# Minibinder design against a bacterial DUF4143 domain-containing protein

Target, a DUF4143 domain-containing protein: MSVLEASYIVFLLPPHQRNLGKRVVKMPKLYFLDAALAASLMGIQTTTQLAIHPLRGALFETLIVSEFLKARFNAGLVSNLFFWRDNVGLEVDLLLEEPAGLMPVEIKSSATVTGDLFKGLRKWLAIAGDAARQPRLVCAAPASYQREGIDVRRWQEAAG

Starting binder: MKEKIKRLLKLMLKVDQDELFEEFAEIYERFARVDRSGLSRAEKNEAHVEAAIEILERYLEKQ

Modelled complex:
């Protein structure tokens, strides 16, 4: 089986249609799912170049989205990944649709976890109420831990 | 295929995805048609990349 037959290269991440009392964006986002190849094709050859690159955040987001999608496909399941955005710009990077509800995931390339990183998640949780499940922040921190009810994950443990 | 992927990435960097309403509807329809086909995964991947390139290039030509 070729690499192309075993994986997706581009993916349309659909918006979640549950409005939660808000007007929501209806158009998908286009993702390129091979972050290492994307970095290579952009001329990023070293970790030093990546660390200061203006597209570091976009590449990190692509890496994390692809990890969630791969986890689904490796389990033999279809994608349950969405994003959520209302008409005034509140956005959650990923919503995972699960039987018990919606798990919100924020993706930040920061290695340092500050309170500002939780603002969007907390706003969304207030809107979603009982629909929300264990919120997650995926970041470049060196360890995973719980902070103020949010599951902080280092990127290596993003989808686990 | 490498050159097509490089081309697509450059296009994605040039566009503001928030402005791509009609284009994303078209991409969605093309991807859905490809996904329903009997093509192999490799052929579907290539068709997806080609469709995205075509539609984004057309968008940028219109400005």
């Amino acid at each position: 089986m070729s690499v192309l037959e075993a994986s997706y290269i581009v993916f349309l991440l659909p918006p979640h249609q549950r409005n939660l009392g808000k007007r929501v964006v209806k158009m998908p986002k286009l993702y390129f799912l091979d972050a290492a190849l994307a970095a290579s094709l952009m001329g990023i050859q070293t970790t030093t170049q990546l660390a200061i690159h203006p597209l570091r955040g976009a590449l990190f987001e692509t890496l994390i989205v692809s990890e969630f999608l791969k986890a689904r496909f490796n389990a033999g399941l279809v994608s349950n990944l969405f994003f959520w955005r209302d008409n005034v710009g509140l956005e959650v990077d990923l919503l995972l649709e699960e039987p018990a509800g919606l798990m919100p995931v924020e993706i930040k390339s920061s290695a340092t976890v500050t309170g500002d990183l939780f603002k969007g998640l907390r706003k969304w949780l207030a809107i979603a109420g009982d629909a929300a499940r264990q919120p997650r922040l995926v970041c470049a921190a060196p360890a995973s831990y719980q902070r103020e009810g949010i599951d902080v994950r280092r990127w290596q443990e993003a989808a686990g | 295929m490498k050159e097509k992927i490089k081309r697509l990435l450059k296009l994605m960097l040039k566009v503001d995805q928030d402005e791509l309403f009609e284009e994303f509807a078209e991409i969605y329809e093309r991807f859905a048609r490809v996904d329903r086909s009997g093509l192999s995964r490799a052929e579907k991947n290539e068709a997806h990349v080609e469709a995205a390139i075509e539609i984004l290039e057309r968008y940028l030509e219109k400005q």

All structures here were predicted, and every binding outcome was computed from them rather than measured.

## Binder helix 1 and its neighbours

The first design made the substitution K2R in helix 1. The starting binder, which served as the template, could not be placed reliably on the target, so none of its residues had contacts to assign. Set against it, the variant was predicted to be an equivalent binder. Exchanging one positive side chain for another left the placement uncertain, and the template was unchanged.

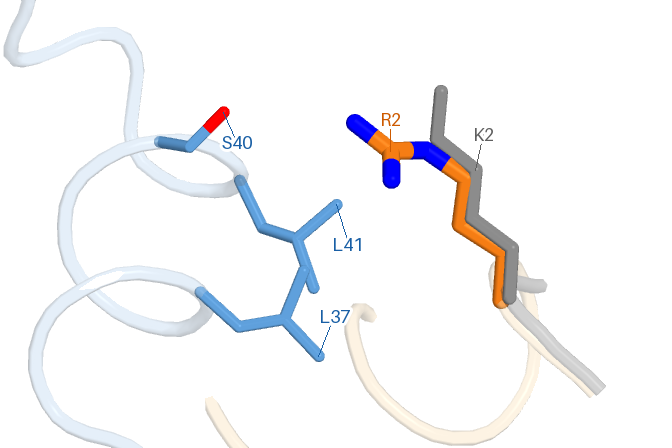
K2R near target L37, S40 and L41, with the old side chain in gray, the new one in orange and target residues in blue. Only one of the repeated predictions is pictured each time, with dashes for its possible hydrogen bonds; the text goes by what most predictions agree on, which may be fewer bonds.

L9E/F21M/H48V changed one residue in each helix, none with a known partner. Given these substitutions, the binder was expected to bind worse. No dependable pose emerged, so contacts could not explain the decline.

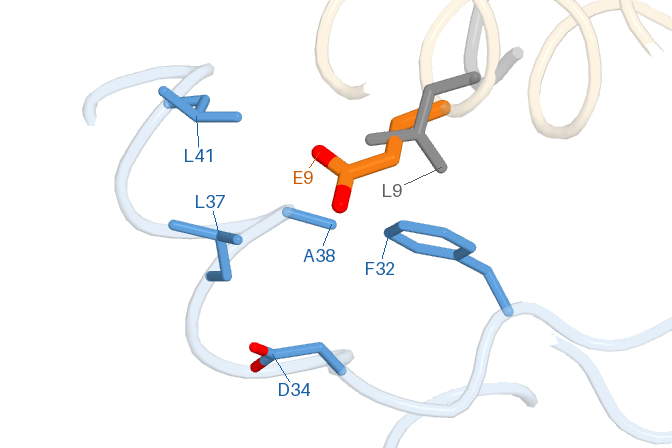
L9E near target F32, D34, L37, A38 and L41.

M1L/L9R/N45S altered the N-terminal residue and helices 1 and 3 of the same template. It made the binder a poorer one in the prediction, still without a settled position. Leucine 9 had again given way to a charged residue, this time positive, but the accompanying substitutions prevented singling it out.

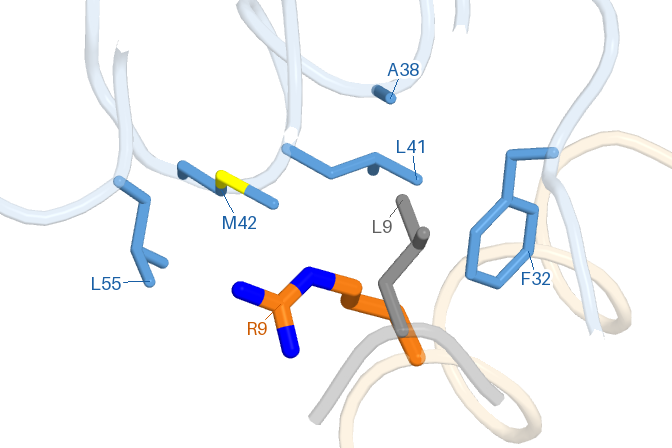
L9R near target F32, A38, L41, M42 and L55.

Next came L9N/A42K/H48N, which put a neutral polar residue at binder position 9 and changed two sites in helix 3. It hurt predicted binding. The model remained too uncertain to show why.

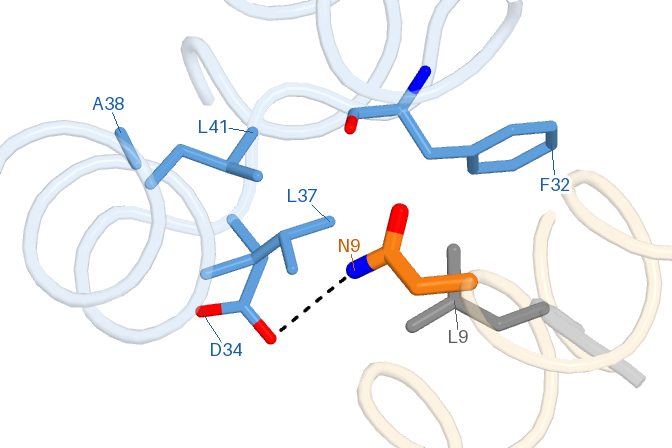
L9N near target F32, D34, L37, A38 and L41.

F21M/F24E/A52K replaced two phenylalanines in binder helix 2 and an alanine in helix 3. Compared with the template, this variant was a weaker predicted binder, and it found no reliable placement. Introducing charges at formerly nonpolar sites may have been costly.

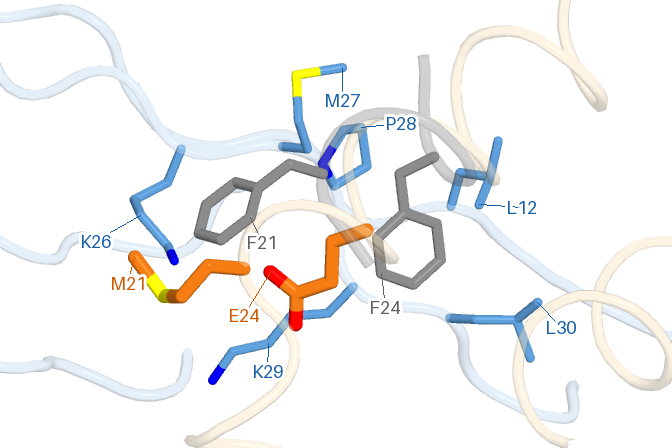
F24E and F21M near target L12, K26, M27, P28, K29 and L30.

L9V/R41N/N45Y shortened the binder's leucine 9 and exchanged two polar residues in helix 3. With these substitutions, the binder was expected to bind worse, and its orientation stayed unresolved. Keeping position 9 nonpolar was not enough in this combination.

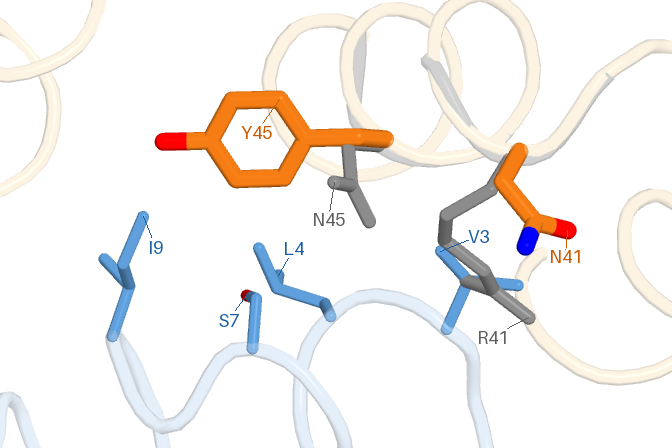
N45Y and R41N near target V3, L4, S7 and I9, with the old binder laid onto the new pose.

L9K/L13I/L56M combined a new charge in helix 1 with conservative swaps in helices 1 and 3. Relative to the template, it gave a poorer predicted binder, again without trustworthy contacts. Every design that replaced binder L9 had so far fallen behind, though none had changed it alone.

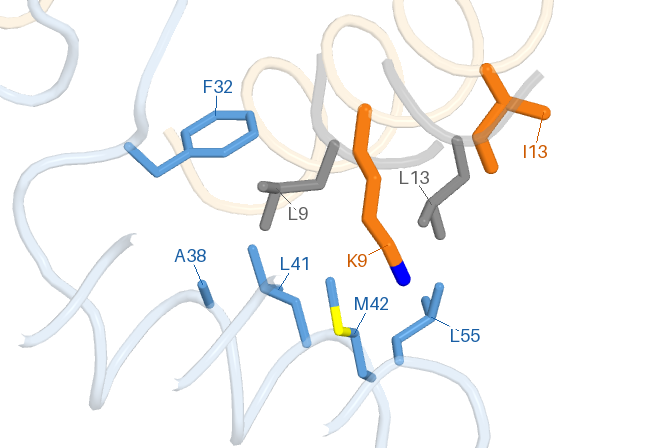
L9K and L13I near target F32, A38, L41, M42 and L55.

## Binder helix 2 and the helix 1 face

F24Y/F31R/R41Q made two helix 2 phenylalanines more polar and removed a charge from helix 3. The combination hurt predicted binding. With no credible pose, the cause could not be located, and the starting binder remained the template.

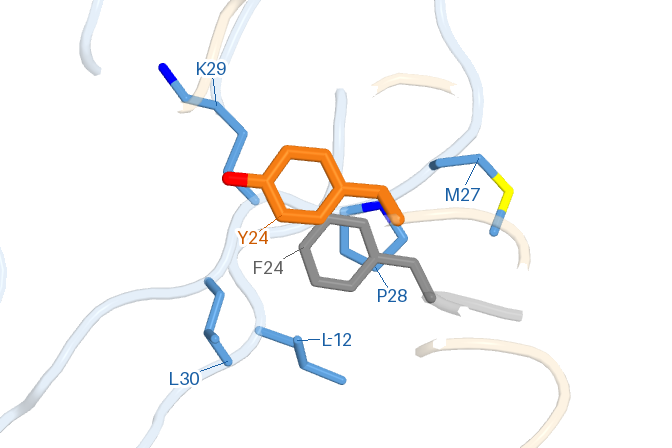
F24Y near target L12, M27, P28, K29 and L30.

F24M changed only the helix 2 phenylalanine at position 24, whose partners were still unknown. Against the template, the variant was a stronger predicted binder, and it became the new template. The binder now had a defined pose, with its M24 resting against target M27, K29 and L30. A flexible, nonpolar methionine probably fitted this stretch, where a loop runs into a strand, more easily than a rigid ring.

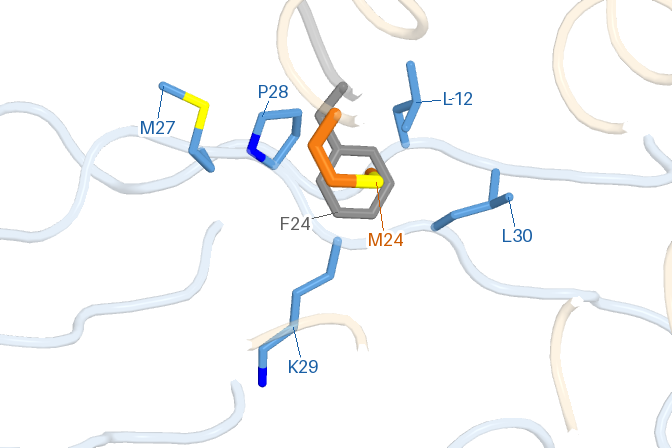
F24M near target L12, M27, P28, K29 and L30.

L9K was then tested alone. In the new template, binder L9 lay against target F32, A38 and L41. Given the lysine, the binder was expected to bind far worse, and the defined pose disappeared. Burying a charge among those nonpolar side chains was the likely penalty. A need for leucine's size and hydrophobicity would also fit the earlier designs carrying glutamate, arginine, asparagine, valine or lysine here.

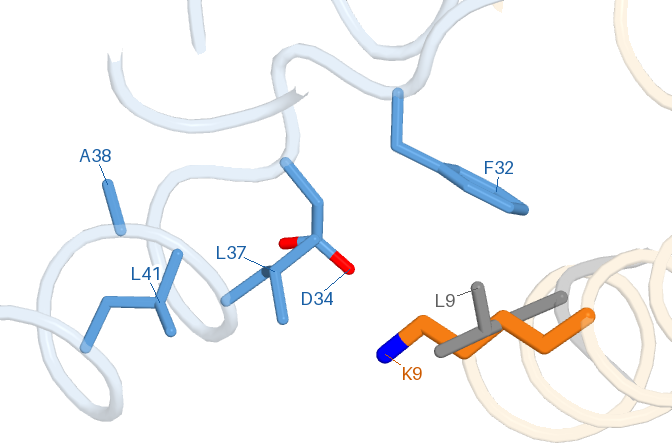
L9K near target F32, D34, L37, A38 and L41.

I5M/L8T/A52R involved binder I5, which packed against target I9 and F32, and binder L8 and A52, which only grazed target V10 and L30, respectively. These substitutions made the binder a far poorer one in the prediction, with no reliable pose. Threonine and arginine brought polarity close to hydrophobic target residues, a plausible cost, but this design could not separate the three effects.

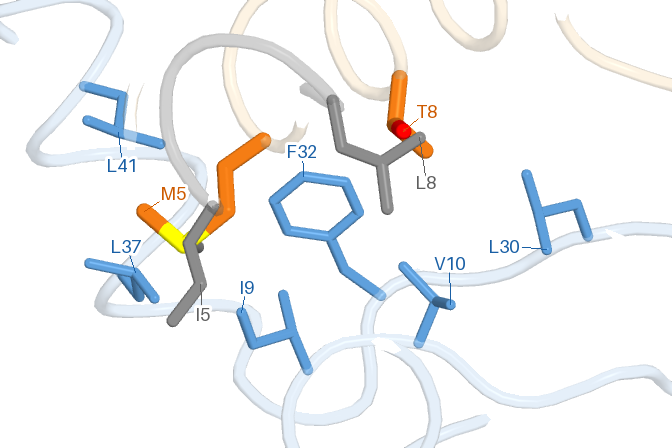
I5M and L8T near target I9, V10, L30, F32, L37 and L41.

M24W put the largest aromatic side chain where the binder's methionine met target M27, K29 and L30. It hurt predicted binding, and the binder could no longer be placed with confidence. Phenylalanine, tyrosine and tryptophan had now all appeared here only in unresolved complexes, suggesting that the site accommodated rings poorly. The glutamate tried earlier was flexible but charged, so flexibility alone may not suffice.

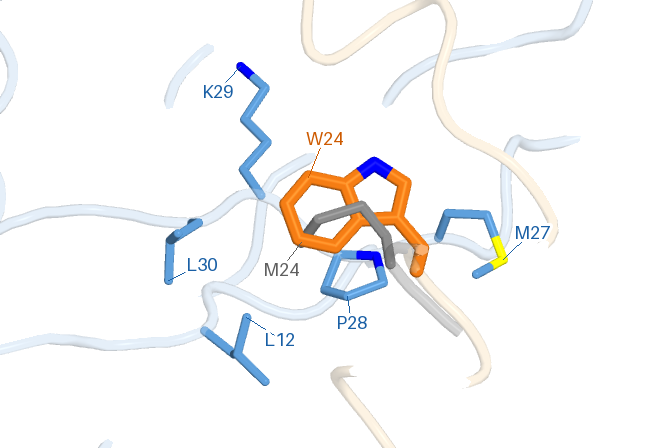
M24W near target L12, M27, P28, K29 and L30.

I5M was next made by itself, replacing the helix 1 isoleucine that touched target I9 and F32. Set against the template, it was a stronger predicted binder and was carried forward. Binder M5 kept those partners and also reached target D34 and L37, while binder K6 came to rest on target L37. The longer, unbranched side chain probably covered more of this patch. The decline with I5M/L8T/A52R therefore likely came from L8T, A52R or both.

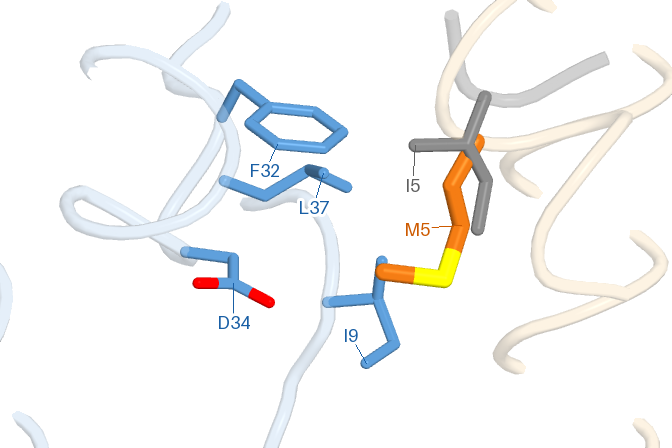
I5M near target I9, F32, D34 and L37.

## Binder helix 3 and the loop after helix 1

A25G/F31Y/R41E touched three parts of the interface. Binder A25 brushed target M27, and binder F31 sat against target V10, L12 and L30. In helix 3, binder R41 lay along target A6 and Y8 and hydrogen-bonded to Y8. With these substitutions, the binder was expected to bind far worse, and its placement became uncertain. Glycine may have loosened helix 2, the tyrosine hydroxyl may have intruded on a nonpolar patch, or glutamate may have failed to replace arginine's hydrogen bond. None was tested alone.

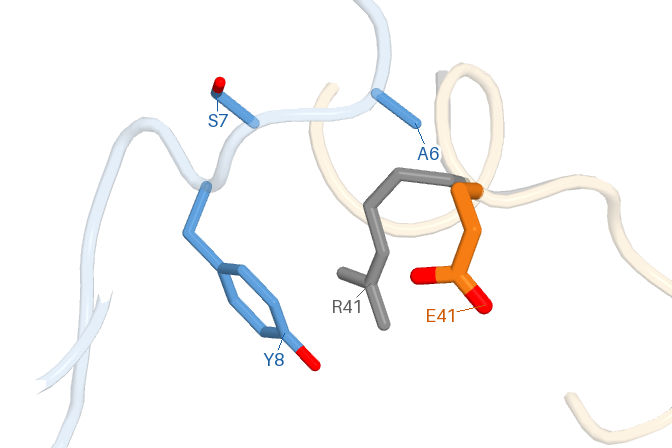
R41E near target A6, S7 and Y8, with the variant laid onto the earlier design's pose.

Q17A shortened a glutamine in the binder loop between helices 1 and 2. That residue had packed against target L30 and hydrogen-bonded to its backbone. Relative to the template, the substitution made a far poorer predicted binder. Alanine made no lasting contact with the target. The glutamine amide had probably anchored the loop to the target strand, which a methyl group could not do.

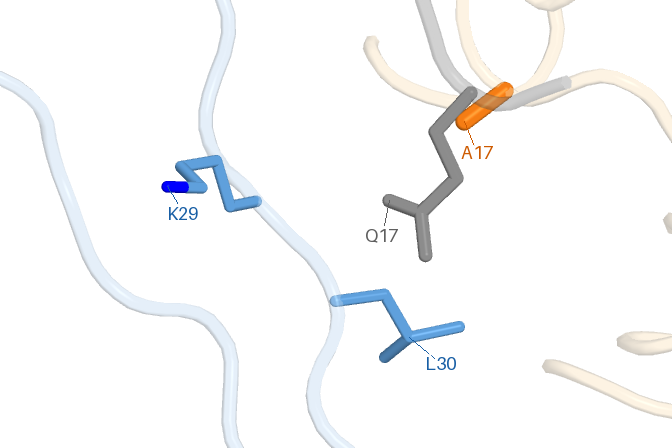
Q17A near target K29 and L30.

In K2R/H48Q/E61A, only binder H48 had a steady partner beforehand, target V10. The combination helped predicted binding and became the template. Binder R2 now leaned on target L37, binder Q48 only skimmed target V10, and binder A61 had no persistent contact. Arginine's added reach may have contributed, but K2R alone had made no difference in the starting binder, and the gain could not be assigned to one substitution.

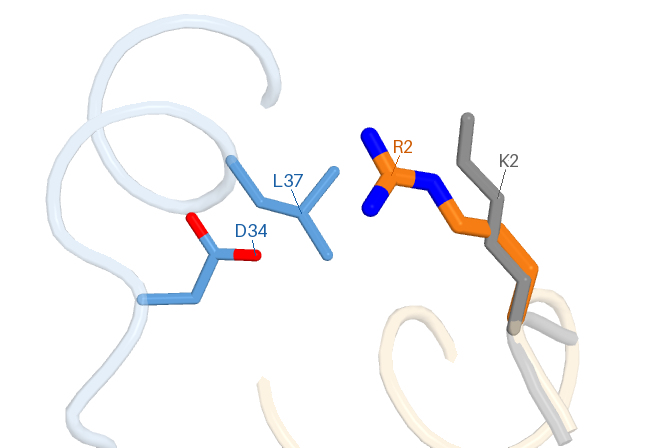
K2R near target D34 and L37.

## The contact faces of binder helices 1 and 2

M5F/K6D/L13M changed the face of helix 1. Binder M5 contacted target I9, F32, D34 and L37, binder K6 met target L37 and L41, and binder L13 met target M42. Compared with the template, the variant was a weaker predicted binder and was dropped. Binder F5 lost target D34, binder D6 kept only target L41, and binder M13 shifted to target L55. Elsewhere, binder R2 gained target L41, while binder Y28 left target P28. A rigid ring and a short acidic side chain may have followed this surface less well than methionine and lysine, though neither was isolated.

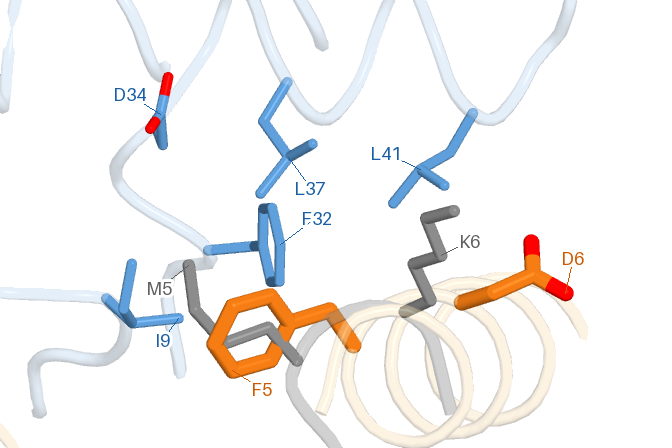
M5F and K6D near target I9, F32, D34, L37 and L41.

F21P/A25M/I27L lay wholly in helix 2, where binder F21 and A25 made only glancing contact with target M27 and binder I27 packed against target L12. Given these substitutions, the binder was expected to bind better, and they were kept. Binder P21 and M25 both settled against target M27, and binder L27 reached target L30 as well as L12, although binder M12 lost contact with target Y31. Closer nonpolar packing was the likely benefit, and proline is often tolerated near the start of a helix. The credit belonged to the set.

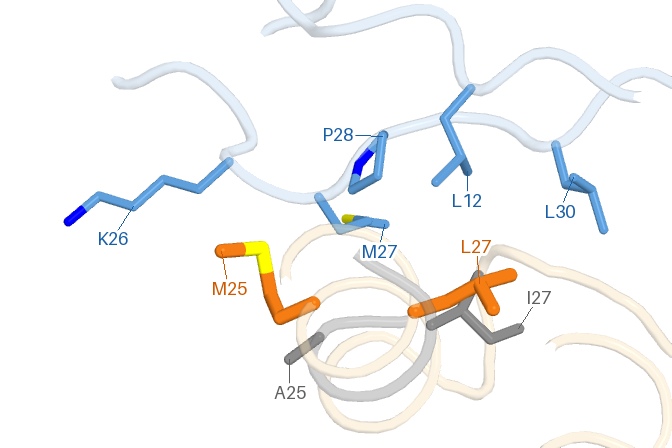
I27L and A25M near target L12, K26, M27, P28 and L30.

## What the target wants from a binder

The best design overall carried K2R/I5M/F21P/F24M/A25M/I27L/H48Q/E61A. It was predicted to bind far better than the starting binder, with a confidently modelled interface.

Final binder: MREKMKRLLKLMLKVDQDELPEEMMELYERFARVDRSGLSRAEKNEAQVEAAIEILERYLAKQ

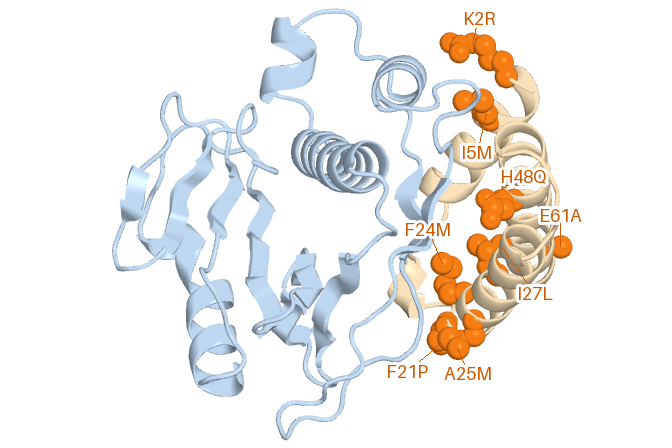
The final complex, with the target in pale blue, the binder in pale orange and side chains that differ from the start as orange spheres.

The predictions favored a largely nonpolar binder face. In helix 1, they preferred methionine at position 5, reaching from target I9 and F32 to L37, and leucine at position 9, against target F32, A38 and L41. Binder K6 and M12 bordered this patch. In helix 2, they favored methionine at position 24, against target P28, K29 and L30. Binder P21 and M25 covered target M27, while binder L27, Y28 and F31 gathered around target L12, though these positions were never tested singly.

Among the polar contacts, the best supported was glutamine at binder position 17, hydrogen-bonded to the backbone of target L30. The final model also paired binder D18 with target R85 in a salt bridge, and showed hydrogen bonds from binder R41 to target Y8 and from binder N45 to the backbone of target S7. Binder V49 added nonpolar contact with target I9 and V10.

The predictions argued most clearly against a charge at binder position 9, a bulky ring at position 24 and removal of the amide at position 17. More tentatively, they discouraged added polarity at binder positions 8, 31 and 52, and an acidic residue at 6 or 41.